Tuning a minibinder against a DUF1579 protein

The starting design was a helical minibinder of 90 residues. It rested mainly on its fourth helix and the loop leading into it, which lay across the strands and loops of a DUF1579 domain-containing protein from Micromonosporaceae.

The target sequence: MIERLEPLVGRWRSSGRTVDGMQIAGTDAYEWFPGRGFLVHHVDVRMGEDRVRAIELIGDPDPTDGGRLRMRAFDGQGWYGEMRASVDEAGVWTFAGDTMRATLTIDPDGKTMAAKWKRSTDGATWVDWMDMEFAREA

The starting binder: GEEFLRELKELIKKFPAVFEKVKEIGKSSSETELRAKSKQFNLFPHFFEIRQLVRKYPEEFRKVLEAARRGDKKEKFREFAKIVEEVERS

Predicted starting complex, target first:
Amino acid sequence: MIERLEPLVGRWRSSGRTVDGMQIAGTDAYEWFPGRGFLVHHVDVRMGEDRVRAIELIGDPDPTDGGRLRMRAFDGQGWYGEMRASVDEAGVWTFAGDTMRATLTIDPDGKTMAAKWKRSTDGATWVDWMDMEFAREA
Amino acid sequence: GEEFLRELKELIKKFPAVFEKVKEIGKSSSETELRAKSKQFNLFPHFFEIRQLVRKYPEEFRKVLEAARRGDKKEKFREFAKIVEEVERS
């Protein structure tokens, strides 16, 4: 499963919008950590007037959880978050955490991606949050 | 003013569970308790609307903003919770 992360590798121009119209723009970059045991995801976006900078390590599959990859994210304000990542036969990624979740699709030519995010306050009711598009930087 | 009260009441109504959890964090008696509740509740996806509101009304949130500049998370949440409770009573 971890080898299926390869199409994400690179630098992406990110753009999107929340369901309430908040603009999102910036960059997302993915690179293998030496040894290829983790993909490192660098986030640098603005969500409205907030600048969101974070790093996320993706790897460490959990054999007790169907081999889903662990996603561990850190921001500059001391936030720590965890999600689990899986990918289906069609190549659609699912990211699932306690209060946020997404699907990510990668176009077959590897030049664009799209993510649809939902959020929850109770883990039971999930509502649309934001849609993101990513273009590989030329 | 009146616009501030309306907007905060509307946001509380939109995310009542978020604001109950924020008030619970604000009642923490120690930094250790505050960190544990913040981690347990994991409200990150909902902070963006709250931060936008705080930026729009800096006078009403002056003590929250001052605590944030000092890095005083306990005071920040306590002052925010006081404002929420005051608005809920009005």

The binder's Phe44, Pro45 and Phe48 met a largely nonpolar patch that included the target's Met22, Met47, Val52, Trp79, Met100 and Trp129. Around them, the binder's Asn42 made hydrogen bonds and several charged side chains formed salt bridges. All structures and binding effects here were computed, not measured, and may be mistaken. A script chose the swaps and tried them on the working design, the best one so far.

The first trial changed Phe15 to Tyr, and the variant ranked far worse. Phe15, in a binder loop, had only grazed the target's Arg119, yet with tyrosine there the complex could not be modelled reliably. So light a contact does not explain the drop, though the added hydroxyl may have been hard to accommodate.

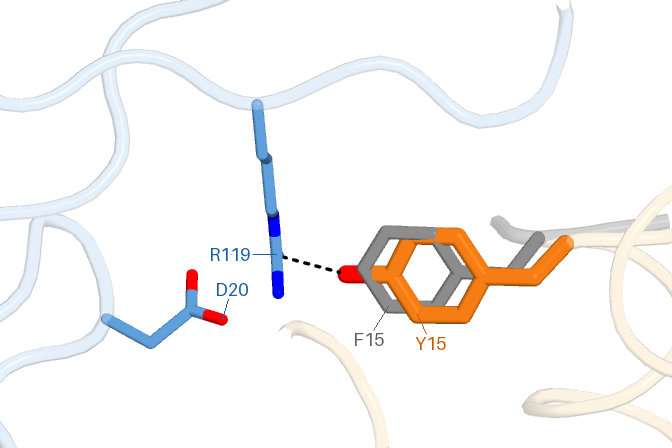
Phe15 to Tyr near the target's Asp20 and Arg119, with the old side chain in gray, the new one in orange and target residues in blue. Only one of the repeated predictions is pictured each time, with dashes for its possible hydrogen bonds; some don't hold up in repeat predictions, and the text doesn't count them.

Swapping Phe48 to Pro, in the fourth helix, weakened the modelled interaction. The phenyl ring had lain against the target's Met22, Met47, Val52 and Trp129. Proline kept all but Val52, but the binder shifted and its Asn42 lost a hydrogen bond to the target's Trp79. Proline is smaller and lacks the backbone NH that a helix relies on, and either could have contributed.

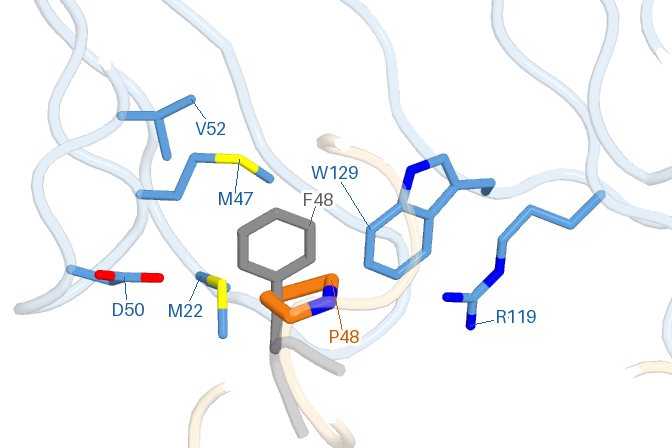
Phe48 to Pro, with the target's Met22, Met47, Val52 and Trp129.

Lys39 to Arg, in the third helix, scored above the working design. The lysine had made no lasting contact, whereas arginine reached the target's Tyr80. Its flat, charged guanidinium group is well suited to lying against an aromatic ring, which may explain the gain. Arg39 was carried forward.

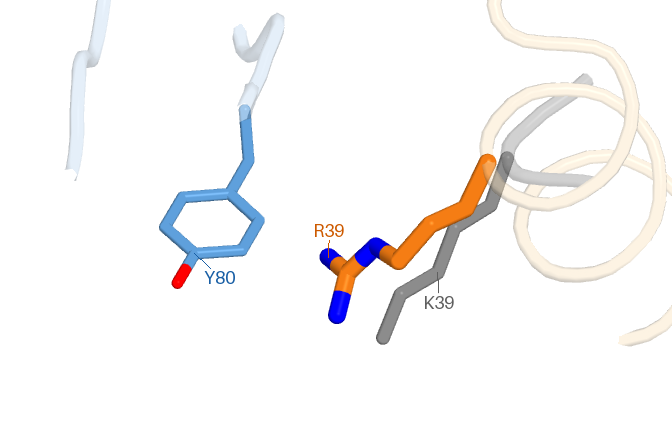
Lys39 to Arg beside the target's Tyr80.

The next trial paired Gln40 to Glu with His46 to Phe, and the result was superior by the score. In the third helix, Glu40 brushed the target's Asp98, where glutamine had held no partner. In the fourth, Phe46 kept histidine's contacts with the target's Arg119 and Thr121 and added Thr99. The binder's Phe41 also settled against both threonines, while its Lys14, Val18 and Lys21 lost their earlier contacts. Better nonpolar packing is a plausible reason, but the swaps were not tested separately. Both were kept.

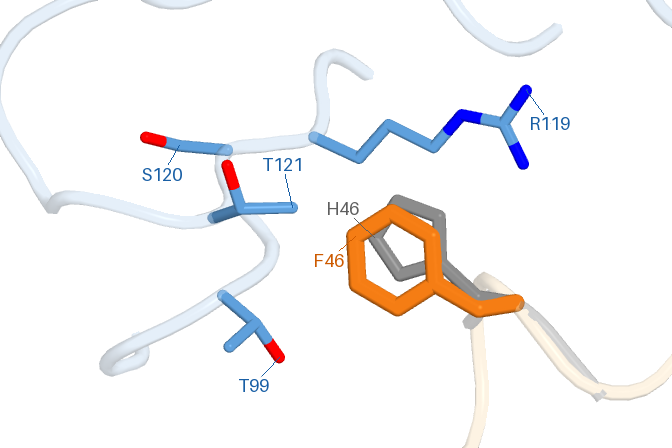
His46 to Phe, with the target's Thr99, Arg119, Ser120 and Thr121.

With Asn42 to Leu, the design scored far below the working one. From the loop before the fourth helix, asparagine had hydrogen-bonded to the target's Trp79 and, through its backbone, to the target's Asp98 and Thr99. The leucine variant had no dependable placement. Leucine is similar in size but cannot hydrogen-bond through its side chain, which suggests that the polar amide mattered.

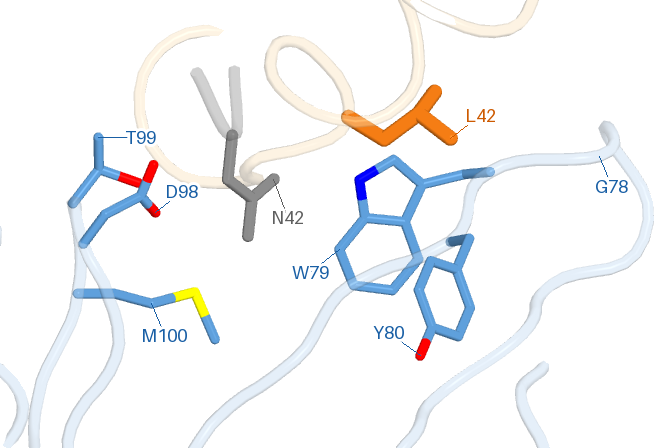
Asn42 to Leu, laid onto the earlier design's pose, near the target's Trp79, Asp98 and Thr99.

Asn42 to Trp, together with Asp72 to Asn, ranked far worse. Tryptophan lay against the target's Tyr80, Gly81 and Met100 and kept the backbone bond to Thr99, but the bonds to Trp79 and Asp98 were gone. Binder position 72, in a loop, had no stable target contact in either form. The result fits a need for a small polar residue at 42, although the second swap may have played a part.

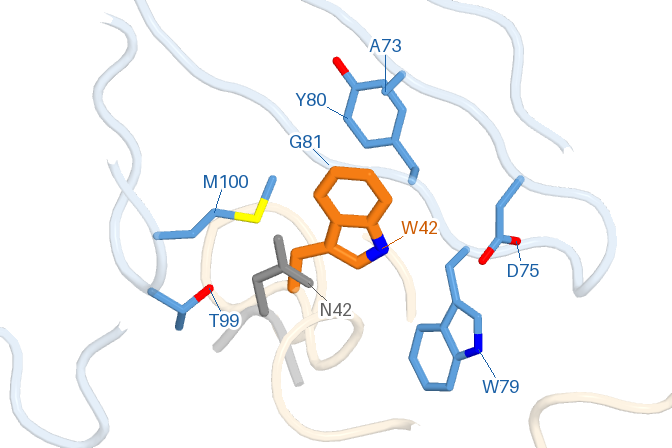
Asn42 to Trp, with the target's Trp79, Tyr80, Gly81, Thr99 and Met100.

Changing Phe41 to Ser in the loop before the fourth helix proved inferior by the score. The ring had covered the target's Thr99 and Thr121, while serine only skimmed Thr99. The binder's Phe44 also lost touch with the target's Val52 and Trp129, so the larger side chain probably helped seat its neighbours.

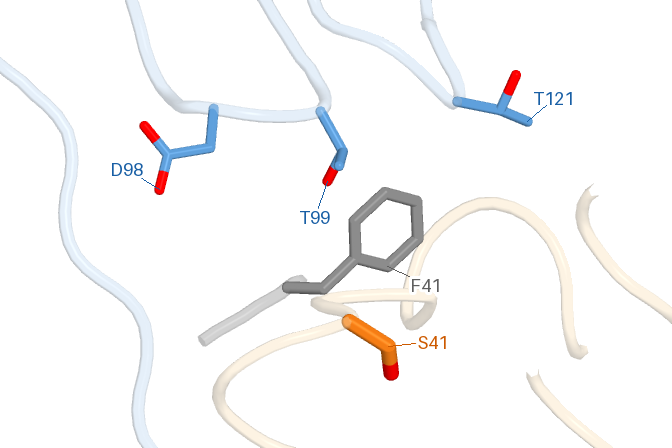
Phe41 to Ser near the target's Asp98, Thr99 and Thr121.

Two swaps in the binder's fourth helix, Glu49 to Asp and Arg51 to Ala, made the modelled interaction stronger. Like the glutamate, Asp49 formed a salt bridge with the target's Arg119 while sitting near the like-charged Asp20. Arg51 by then only grazed the target's Asp50, as did alanine. Elsewhere, the binder's Arg35 gained a hydrogen bond to the backbone of the target's Gly78. The nearly unchanged local contacts do not reveal which swap helped, and both joined the working design.

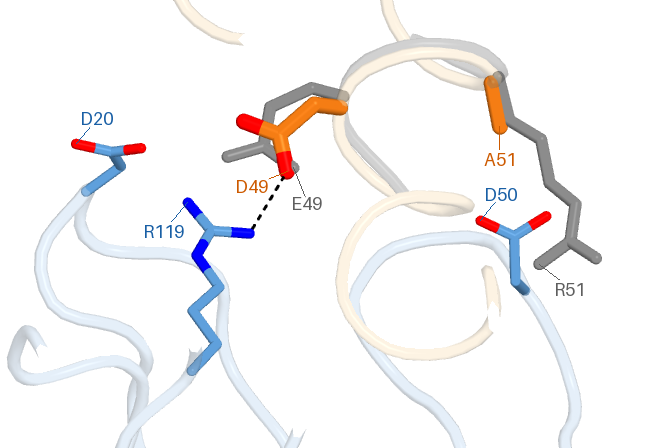
Glu49 to Asp and Arg51 to Ala, with the target's Asp20, Asp50 and Arg119.

Pro45 to Arg ranked far worse. Near the start of the fourth helix, proline had nestled among the target's Thr99, Met100, Arg119 and Trp129, with its backbone hydrogen-bonded to Arg119. The arginine variant yielded no trustworthy pose. A long, positive side chain probably fitted badly in a snug site that already held a positive charge.

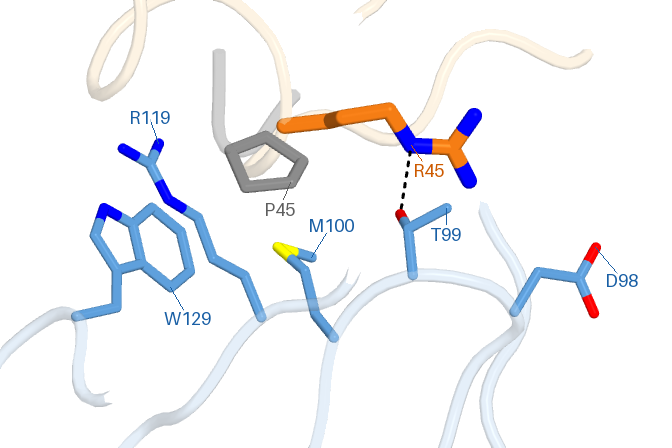
Pro45 to Arg among the target's Thr99, Met100, Arg119 and Trp129.

Arg39 to Lys and Asp49 to Glu restored two starting residues, and the modelled interaction became much weaker. Lysine still touched the target's Tyr80, and glutamate still paired with the target's Arg119. The target's Trp79 traded the binder's Phe44 for Phe47, but the contacts hardly account for so large a fall. Losing Arg39, which had helped on its own, may be part of it.

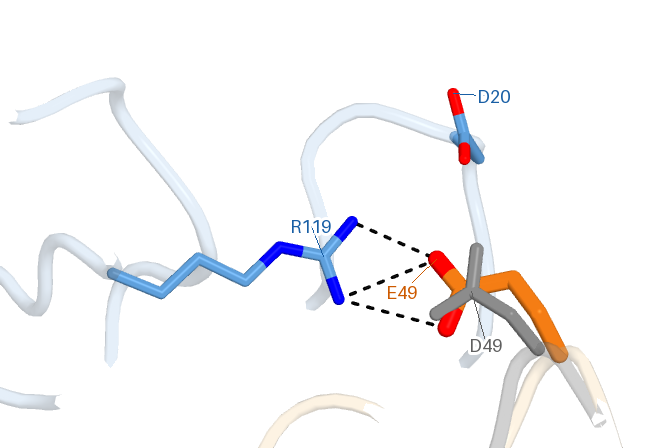
Asp49 to Glu, with the target's Asp20 and Arg119.

Replacing Arg55 with Tyr, further along the fourth helix, scored below the working design. Arginine had formed salt bridges with the target's Glu49 and Asp50. Tyrosine touched and hydrogen-bonded to Asp50 alone, and a neutral hydroxyl is likely a poorer partner for this acidic edge than a positive charge.

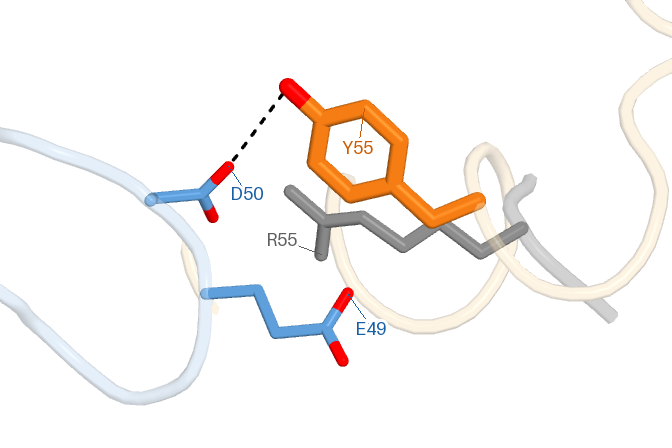
Arg55 to Tyr beside the target's Glu49 and Asp50.

Leu34 to Val with Phe44 to Trp was inferior by the score. Position 34, in the third helix, had no persistent target contact either way. Phe44 had fitted against the target's Val52, Trp79, Met100 and Trp129, and tryptophan gave up Val52 while adding a hydrogen bond to the target's Asp75. The binder's Phe48 also lost the target's Met22. The larger ring may have disturbed the fit, though Val34 could have affected the binder's own fold.

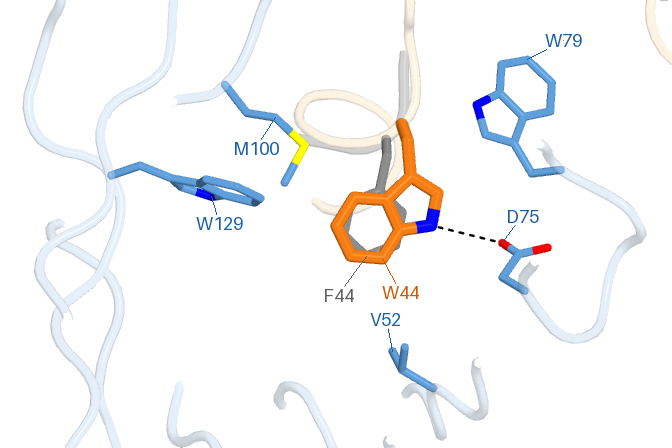
Phe44 to Trp, with the target's Val52, Asp75, Trp79, Met100 and Trp129.

Combining Ser38 to Gly with Phe44 to Trp ranked worse. Here tryptophan kept all of phenylalanine's partners, and neither residue at 38 engaged the target steadily. The binder's Arg35 lost its bond to the target's Gly78, as in the preceding trial. The repeat casts suspicion on tryptophan, but it was never tried alone, and glycine can loosen a helix.

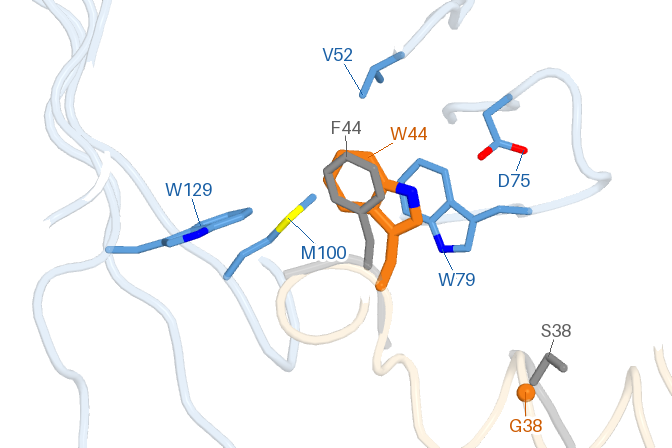
Phe44 to Trp and Ser38 to Gly, with the target's Val52, Trp79, Met100 and Trp129.

Phe15 to Val scored about level with the working design, which stayed as it was. Phenylalanine had lightly touched the target's Arg119 and Thr121, and valine sat against Thr121. The position evidently did not need a ring, so tyrosine's earlier trouble may have come from its extra length or polarity.

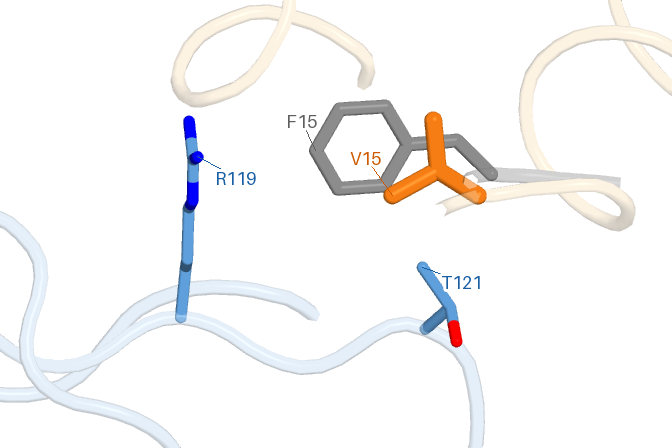
Phe15 to Val near the target's Arg119 and Thr121.

After Arg39 to Trp and Phe44 to Arg, the modelled interaction was far weaker. Trp39 preserved the contact with the target's Tyr80. Arg44 formed a salt bridge with the target's Asp75 and still met Trp79, but left Val52, Met100 and Trp129. The binder's Asn42 also lost its bonds to the target's Trp79 and Asp98. The new charge pair probably could not repay the lost nonpolar packing, although Trp39 may share the blame.

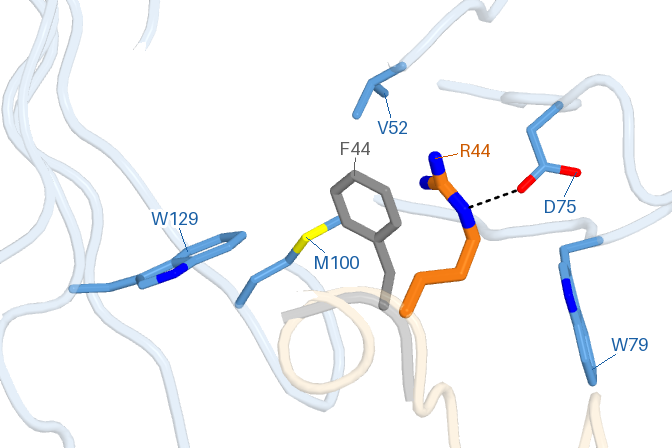
Phe44 to Arg, with the target's Val52, Asp75, Trp79, Met100 and Trp129.

Lys73 to Leu, in the sixth helix, left the ranking essentially unchanged. Lysine had touched the target's Gln77 and hydrogen-bonded to its backbone. Leucine instead leaned on the target's Trp79, which lost contact with the binder's Phe44. The gains and losses apparently balanced, and Lys73 stayed.

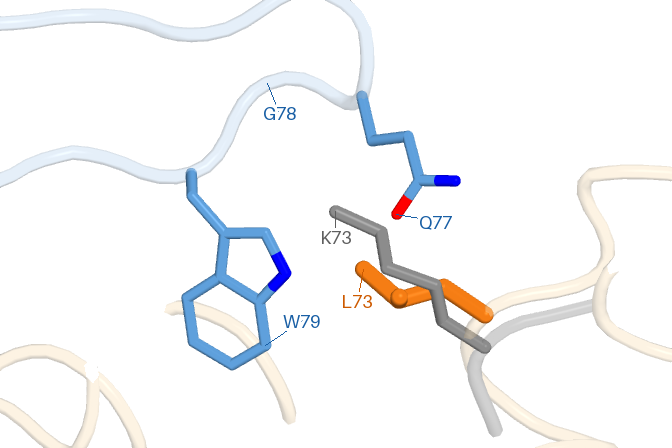
Lys73 to Leu near the target's Gln77, Gly78 and Trp79.

The best design overall carried Lys39 to Arg, Gln40 to Glu, His46 to Phe, Glu49 to Asp and Arg51 to Ala. It ranked far better than the start, and its interface was predicted with confidence.

Its sequence: GEEFLRELKELIKKFPAVFEKVKEIGKSSSETELRAKSREFNLFPFFFDIAQLVRKYPEEFRKVLEAARRGDKKEKFREFAKIVEEVERS

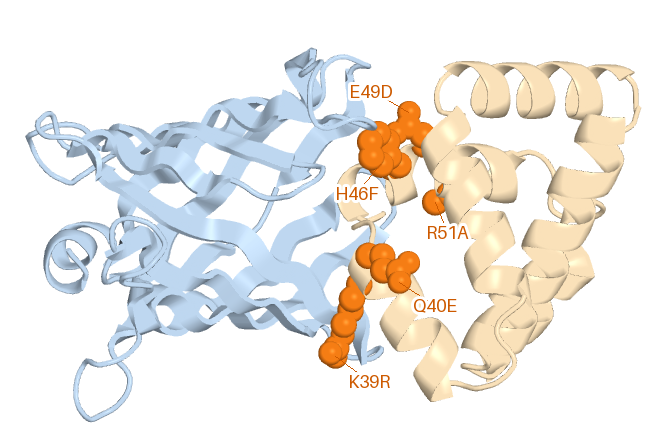
The whole final complex, with the target in pale blue, the binder in pale orange and the side chains that differ from the start as orange spheres.

For this target, the predictions favor a nonpolar centre on the binder: Phe44 and Phe48 against the target's patch of methionines, valine and tryptophans, with compact Pro45 between them. Phe41 and Phe46 extend that surface over the target's Thr99 and Thr121, and small, polar Asn42 supplies hydrogen bonds beside it. At the rim, the predictions favor Arg39 against the target's Tyr80, Arg55 at its acidic edge and Asp49 facing its Arg119. The support for Phe46 and Asp49 comes only from paired swaps.

The predictions argue against arginine at binder positions 44 and 45, proline at 48, a large or greasy replacement for Asn42, a small polar residue at 41 and loss of the charge at 55, and more tentatively against tryptophan at 44. The periphery was more forgiving, accepting valine at 15 and leucine at 73, but tyrosine at 15 showed that even a lightly engaged position can be costly to change.